# Side-chain replacements in an antibody Fv against ribosomal protein bS20

The target is small ribosomal subunit protein bS20 from Actinomycetes.

Target sequence: MANIKSQKKRVLTNEKRRQRNQAIRSAVRTEIRKFREAVASGDKAAAEAQLRVASRAMDKAVTKGVFHRNNGANKKSKMANAFNKMS

Starting Fv, numbered sequentially along each chain: VH: QVQLQQSGPRLVRPSQTLSLTCAISGDSVTNEDYGWSWIRQSPSRGLEWLGRTDPDEIPENYYAVSVKSRITVNPDTSRNQFTLQLNSVTPEDTALYYCARSDGSNLFGTKLDYWGQGTLVTVSS VL: QSALTQPASVSGSPGQSITISCTGTSSYVGNMIYVSWYQQHPDKAPKVLLYDVSKRASGVSSRFSGSKSGNTASLTISGLQAEDQADYHCSSIAGGLTVVFGGGTKLTVL

Predicted starting complex, target first:
Amino acid sequence: MANIKSQKKRVLTNEKRRQRNQAIRSAVRTEIRKFREAVASGDKAAAEAQLRVASRAMDKAVTKGVFHRNNGANKKSKMANAFNKMS
Amino acid sequence: QVQLQQSGPRLVRPSQTLSLTCAISGDSVTNEDYGWSWIRQSPSRGLEWLGRTDPDEIPENYYAVSVKSRITVNPDTSRNQFTLQLNSVTPEDTALYYCARSDGSNLFGTKLDYWGQGTLVTVSS
Amino acid sequence: QSALTQPASVSGSPGQSITISCTGTSSYVGNMIYVSWYQQHPDKAPKVLLYDVSKRASGVSSRFSGSKSGNTASLTISGLQAEDQADYHCSSIAGGLTVVFGGGTKLTVL
């Protein structure tokens, strides 16, 4: 049976992990939002640059296990398709 | 077949909060392929998109500039519905209110493919 | 003031073609890359006809077509029929990831 000190350490470690994962999700969501804003405004150069930034942020988040690989791939595909329609 | 059924009061006094509910059948409010929007219509302004909630672990919400300071759109997963709350209403908020499903497949939610029946809300003393 | 401008009304006779325009009036609506069109009969909710400028929604007749030139999207109705008499609304993506509607066009079939 884990002692009270060991149980407290586990609770704190779990809390830090949740906070980091939420920060990573929020950061990825922010970069995707910037991409969507660039597309909505018709700024193709900004959209192209932001596509790279948002895609890279998603890839890093998938590597850290914050997003499932399939969800990351789907989101990147939707962004690429939206950028291609700007032509 | 997706159906959207609206409910809520038809008369609201100025300064109060307008609250409307849209119940969903044939789909889930958490379906990541769709967003859930509120639109209103009046003779003076025509159709006016008010806001949308997009499903995610933490829902992302988008609101029209004209109402952004007063509006909240919330999903309710336990009842498979979403709500509109519009604070501090005035007679200018009198309108026919609609809920609608937004197609999120293009990341922008511009296709409103299923609409509720409409609720005429009057704001009057 | 809507960021999308539509004519207030248009009219046509049965069998004719008519076109309804929807023009973006500011950079806030971008380049009109995601435009939808809705038909609304009296006392009914709007029904989506077209999306992504030119794609027809499920079950919509091929008499309805959409196009875009610059910041102006167009809805064309060919072979005009009495039941086409309705209000028509366009919508577009806009800044802040929002949606805006045009002012609407009343189509009268003479």
């Amino acid at each position: 049976m884990a002692n009270i000190k060991s149980q407290k350490k586990r609770v704190l470690t779990n809390e830090k992990r949740r906070q980091r994962n939420q920060a990573i999700r929020s950061a990825v969501r922010t970069e995707i939002r910037k991409f969507r804003e660039a597309v909505a405004s018709g700024d193709k150069a900004a959209a192209e640059a932001q596509l790279r930034v948002a895609s890279r942020a998603m890839d890093k988040a998938v590597t850290k296990g914050v997003f499932h690989r399939n969800n990351g791939a789907n989101k990147k595909s939707k962004m690429a398709n939206a950028f291609n329609k700007m032509s | 077949q997706v159906q959207l059924q609206q409910s809520g009061p038809r008369l609201v006094r100025p300064s109060q909060t307008l609250s409307l509910t849209c119940a969903i059948s044939g789909d889930s409010v958490t379906n990541e392929d769709y967003g859930w929007s509120w639109i209103r219509q009046s003779p003076s302004r025509g159709l006016e998109w008010l806001g949308r909630t997009d499903p995610d672990e933490i829902p992302e919400n988008y609101y029209a500039v004209s109402v952004k300071s007063r509006i909240t759109v919330n999903p309710d997963t336990s009842r498979n519905q979403f709500t509109l709350q519009l604070n501090s209403v005035t007679p200018e908020d009198t309108a026919l209110y609609y809920c609608a499903r937004s197609d999120g497949s293009n990341l922008f939610g511009t296709k409103l493919d299923y609409w509720g029946q409409g609720t005429l809300v009057t704001v009057s003393s | 003031q809507s960021a999308l401008t539509q004519p207030a009304s248009v009219s046509g006779s049965p069998g004719q073609s008519i076109t309804i325009s929807c023009t973006g009036t500011s950079s806030y609506v971008g380049n009109m890359i995601y435009v939808s069109w809705y038909q609304q009969h009296p006392d009914k909710a709007p029904k989506v006809l077209l999306y992504d400028v030119s794609k027809r929604a499920s079950g919509v007749s091929s008499r309805f077509s959409g196009s875009k030139s610059g910041n102006t999207a167009s809805l064309t109705i060919s072979g005009l029929q009495a039941e086409d008499q309705a209000d028509y609304h366009c919508s577009s993506i806009a800044g802040g990831l929002t949606v805006v509607f045009g002012g609407g066009t009343k189509l009268t079939v003479l």

All structures and changes in binding are computed predictions, not measurements.

## Round 1: light I33D + A94G

Light I33 in CDR-L1 grazes target V39 and M86, and light A94 in CDR-L3 grazes target A40. The pair is expected to leave affinity about the same, so the starting design remains the parent. The binder shifts: light D33 brushes target S87, and light G94 has no stable partner. A salt bridge gained at target K78 may offset one lost at R25.

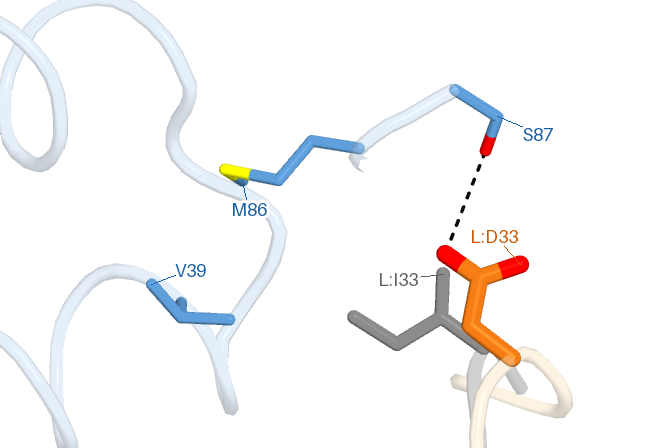
Light I33D near target V39, M86 and S87, with the old side chain gray, the new one orange and target residues blue. The close-ups each come from a single predicted structure, whose polar contacts are dashed; the text follows the consensus of the predictions, so the two can differ.

## Round 2: heavy D54E

Heavy D54 in CDR-H2 forms a salt bridge with target R36. Lengthening it to glutamate is expected to enhance affinity, and this variant becomes the parent. Heavy E54 keeps the bridge, while heavy E60 loses its own to the same arginine. The extra methylene may place the negative charge more favorably.

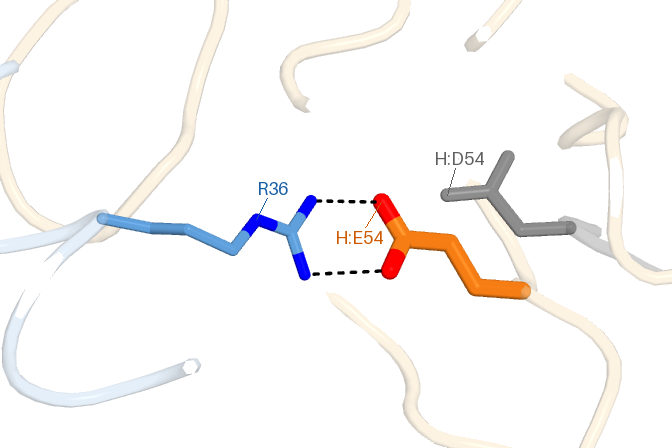
Heavy D54E beside target R36.

## Round 3: light L97I

Light L97 in CDR-L3 rests against target R36 and E37. Predicted affinity hardly moves with isoleucine, and the parent stays. Light I97 lies against target R33 instead, suggesting that this similarly sized hydrophobic residue trades one contact for a comparable one.

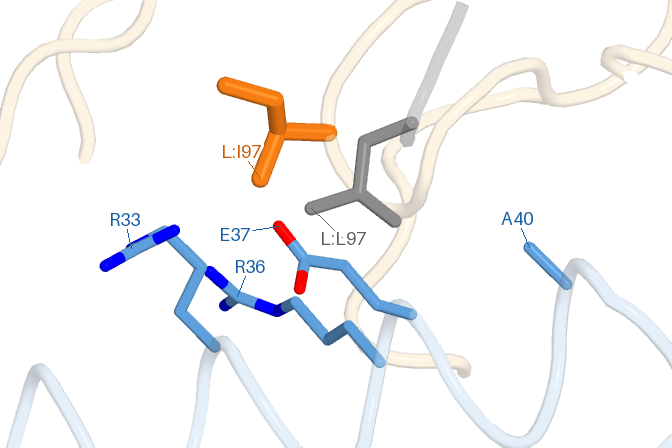
Light L97I with target R33, R36, E37 and A40.

## Round 4: heavy G104M

Heavy G104 in CDR-H3 makes no lasting contact with the target. Methionine is expected to enhance affinity and is carried forward. It only skims target R36 and K78, but salt bridges appear from heavy D56 to target R25 and from heavy E60 to target R36, while light D52 loses one to target K85. The benefit may be indirect, perhaps through a less flexible loop.

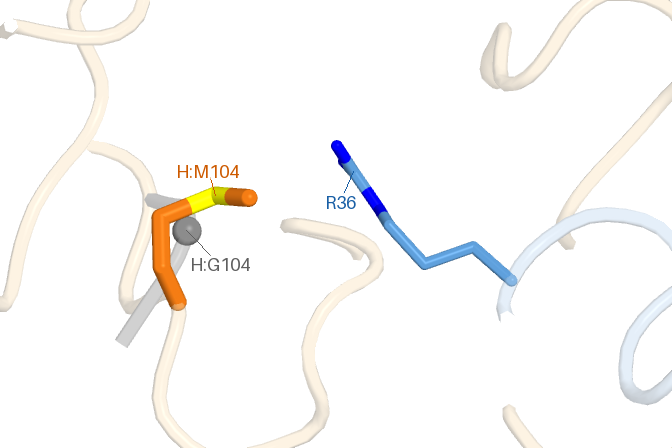
Heavy G104M near target R36.

## Round 5: heavy S105K + light I93F

Heavy S105 in CDR-H3 lightly touches target K78, and light I93 in CDR-L3 sits against target A40. No clear change in affinity is expected, and neither replacement is kept. Heavy K105 remains marginal, while the light F93 ring covers target V39 as well as A40. Contacts lost between CDR-H2 and target R25 and R29 may cancel the gains.

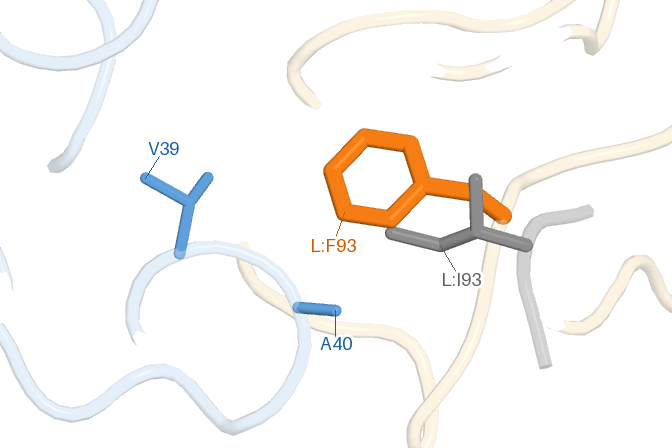
Light I93F with target V39 and A40.

## Round 6: heavy E32Q

Heavy E32 in CDR-H1 just reaches target N71. Removing its charge leaves predicted affinity level with the parent, which is retained. Heavy Q32 finds no regular partner, consistent with a peripheral position.

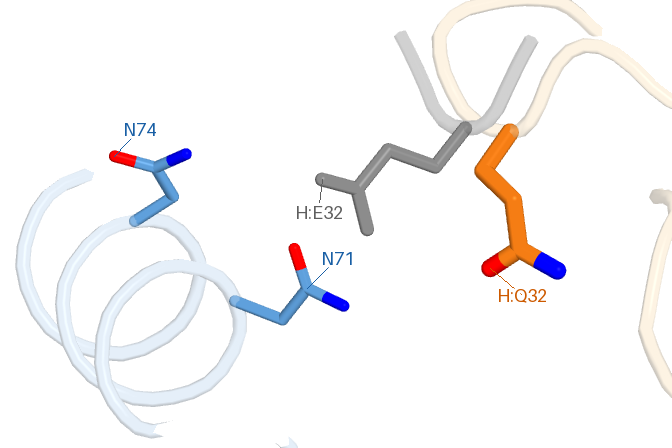
Heavy E32Q near target N71 and N74.

## Round 7: light G96Y

Light G96 in CDR-L3 has no persistent target contact. Tyrosine is expected to make little difference to affinity and is not adopted. Its ring also fails to engage the target, which probably explains the outcome.

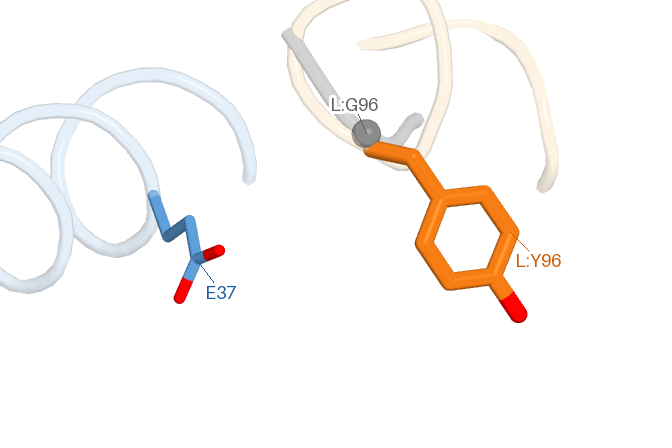
Light G96Y with target E37.

## Round 8: heavy D56G + light I93L

Heavy D56 in CDR-H2 forms salt bridges with target R25 and R29 and lies against the latter; light I93 contacts target A40. Together the replacements are expected to enhance affinity, and both enter the parent.

Heavy G56 only grazes target R29, but neighboring heavy P55 gains a backbone hydrogen bond to it. Light L93 stays on target A40, and new packing joins heavy F108 to target A82 and light I33 to target M86, although some contacts with target R36 disappear. Glycine may let the loop settle, or leucine may fit better; their contributions cannot be separated.

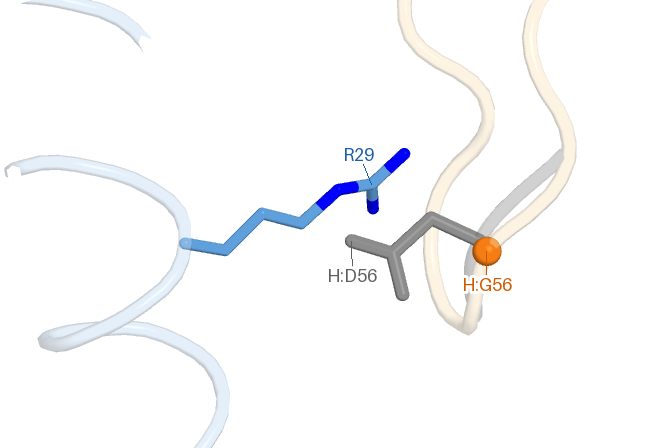
Heavy D56G beside target R29, with the old binder overlaid on the new pose.

## Round 9: heavy I58W + light L97D

Heavy I58 in CDR-H2 makes a backbone hydrogen bond to target R29, and light L97 leans on target R36 and E37. This combination is expected to reduce affinity and is dropped. In a shifted pose, heavy W58 meets target R25, V28, V66 and F67, light D97 scarcely reaches target R36, and heavy E54 loses its salt bridge. The bulky ring may displace the binder, or an acid may be unwelcome near target E37.

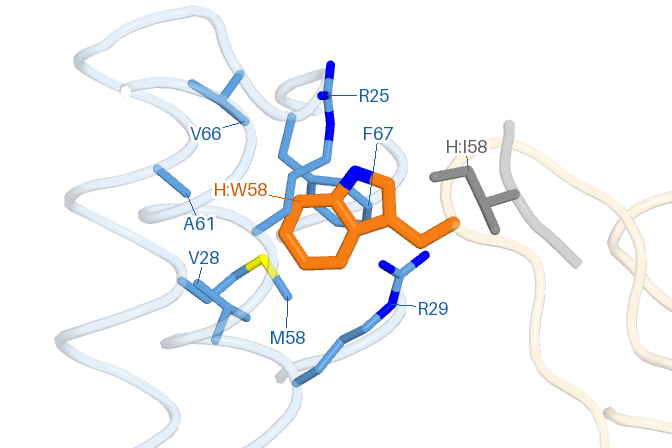
Heavy I58W among target residues including R25, V28, V66 and F67, with the old binder overlaid on the new pose.

## Round 10: heavy L107F + light Y34R

Heavy L107 in CDR-H3 packs against target K78 and M79 and makes a backbone hydrogen bond to R36. Light Y34 in CDR-L1 covers target A82 and K85. A large reduction in affinity is expected, so the parent stands.

The pose changes. Heavy F107 keeps the leucine's contacts and adds packing with target F35, R36 and A82, whereas light R34 disengages. Repulsion between that arginine and target K85 is plausible, though the larger phenylalanine may also contribute.

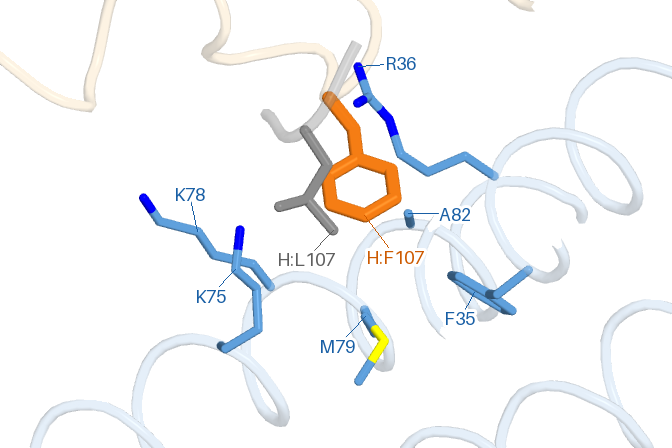
Heavy L107F with target F35, R36, K75, K78, M79 and A82.

## Round 11: light Y28E

Light Y28 in CDR-L1 makes glancing contact with target A40. With glutamate, modelled affinity is essentially unchanged, and the parent is kept. The contact remains faint, so side-chain chemistry probably matters little here.

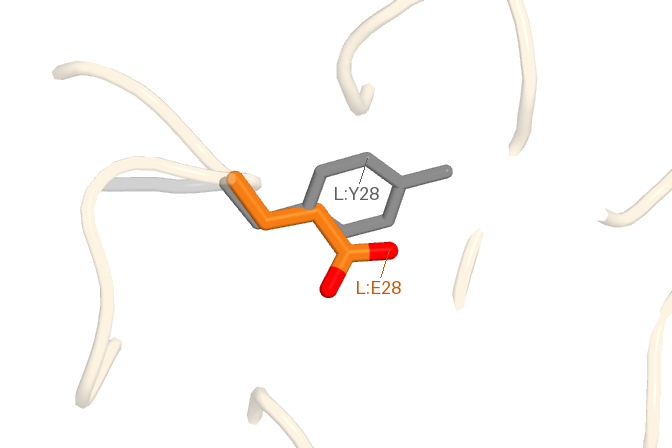
Light Y28E, with no target residue near enough to draw.

## Round 12: heavy L107K + light I33V

Heavy L107 lies on target K78 and M79, while light I33 now rests on target K85 and M86. The two replacements are expected to reduce affinity and are discarded. As the binder moves, heavy K107 retains the backbone bond to target R36 but loses the packing and approaches target K85. Light V33 falls out of contact. Both like-charge repulsion and lost hydrophobic contact could be responsible.

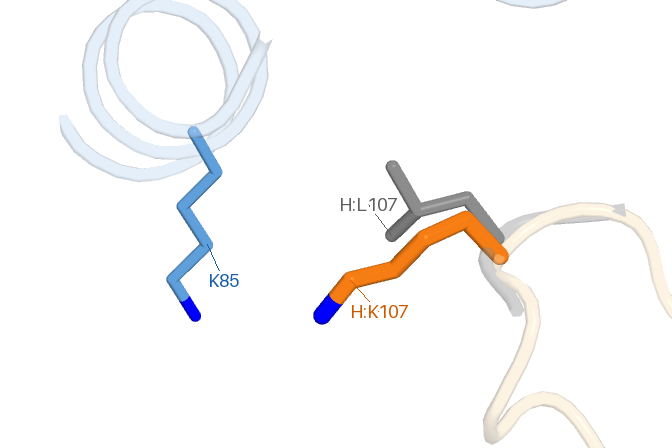
Heavy L107K near target K85, with the old binder overlaid on the new pose.

## Round 13: heavy G56A

Heavy G56 brushes target R29. Adding a methyl group is predicted to be neutral for affinity, and glycine stays. Heavy A56 touches just as lightly. Target R29 loses its bonds to heavy P55, I58 and E60, while heavy E60 regains a bridge to target R36, suggesting that this polar network can rearrange at little cost.

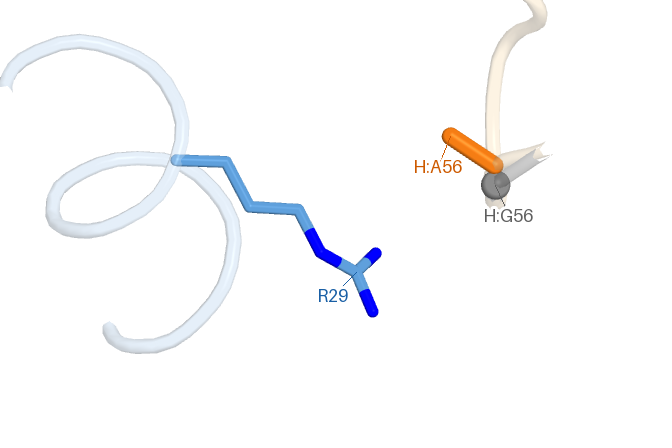
Heavy G56A beside target R29.

## Round 14: heavy E60Q

Heavy E60 in CDR-H2 lies along target R29 and forms salt bridges with R29 and R33. The neutral amide is expected to bind about as well, leaving the parent in place. Heavy Q60 merely skims target R33, and heavy P55 loses its backbone bond. The contacts do not explain why these losses are tolerated.

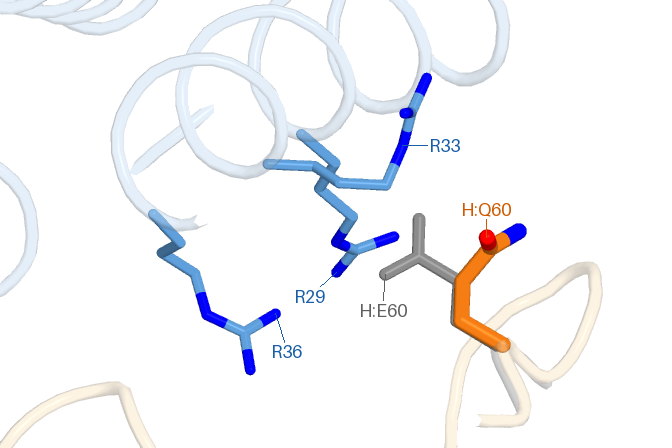
Heavy E60Q with target R29, R33 and R36.

## Round 15: heavy E57F

Heavy E57 in CDR-H2 contacts target Q22 and forms a salt bridge with R25. Phenylalanine is expected to reduce affinity and is not retained. The ring settles against target M58, F67, N71 and K75 in an altered pose, and the backbone bonds to target R29 disappear. The new packing apparently cannot repay the loss of the polar contacts.

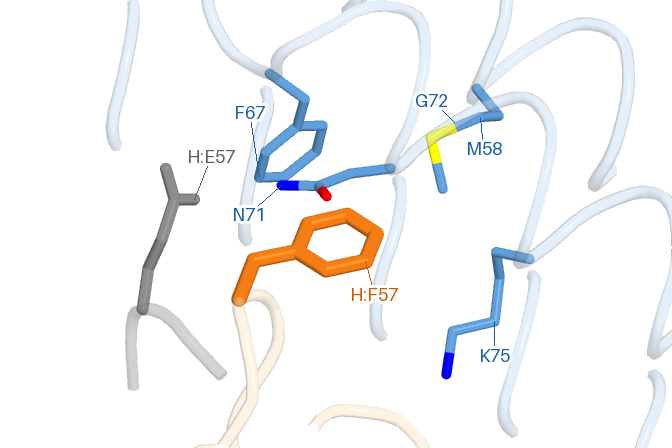
Heavy E57F with target M58, F67, N71, G72 and K75, with the old binder overlaid on the new pose.

## Final design: heavy D54E + D56G + G104M + light I93L

The best design is the parent established in round 8. It is expected to have much higher affinity than the start, and its interface is modelled with confidence.

Final sequence: VH: QVQLQQSGPRLVRPSQTLSLTCAISGDSVTNEDYGWSWIRQSPSRGLEWLGRTEPGEIPENYYAVSVKSRITVNPDTSRNQFTLQLNSVTPEDTALYYCARSDMSNLFGTKLDYWGQGTLVTVSS VL: QSALTQPASVSGSPGQSITISCTGTSSYVGNMIYVSWYQQHPDKAPKVLLYDVSKRASGVSSRFSGSKSGNTASLTISGLQAEDQADYHCSSLAGGLTVVFGGGTKLTVL

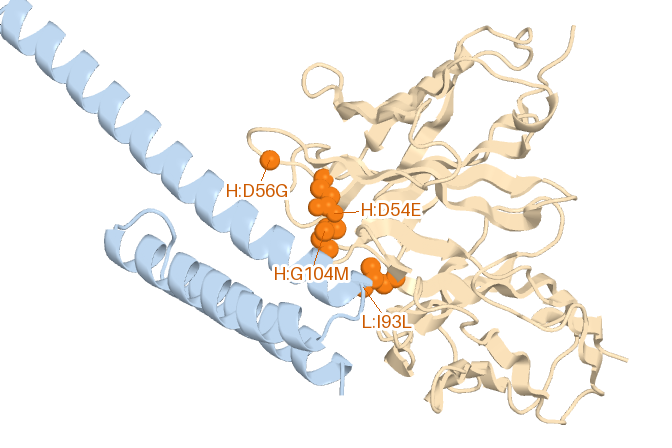
The final complex, with the target pale blue, the binder pale orange and side chains that differ from the start as orange spheres.

## What the predictions favor

The predictions favor well-placed acids facing the target's helical arginines: glutamate at heavy 54 for target R36 and at heavy 57 for target R25. Not every acid is needed. Heavy 60 tolerates glutamine, and heavy 56 accepts glycine or alanine. Methionine is preferred to glycine at heavy 104 despite little direct contact.

Hydrophobic and aromatic side chains carry the rest of the modelled interface. Heavy L107 and F108 cover target R36, V39, K78, M79 and A82, and light I33 and Y34 cover target A82, K85 and M86. Light L93 meets target A40, while light 97 accepts leucine or isoleucine.

The predictions disfavor large aromatics at heavy 57 or 58, an acid at light 97, and positive charges at heavy 107 or light 34, near target K85. Of these, only heavy E57F is tested alone, so the other warnings are tentative. Every variant with lower predicted affinity also shifts the pose, which suggests preserving the existing fit before adding contacts.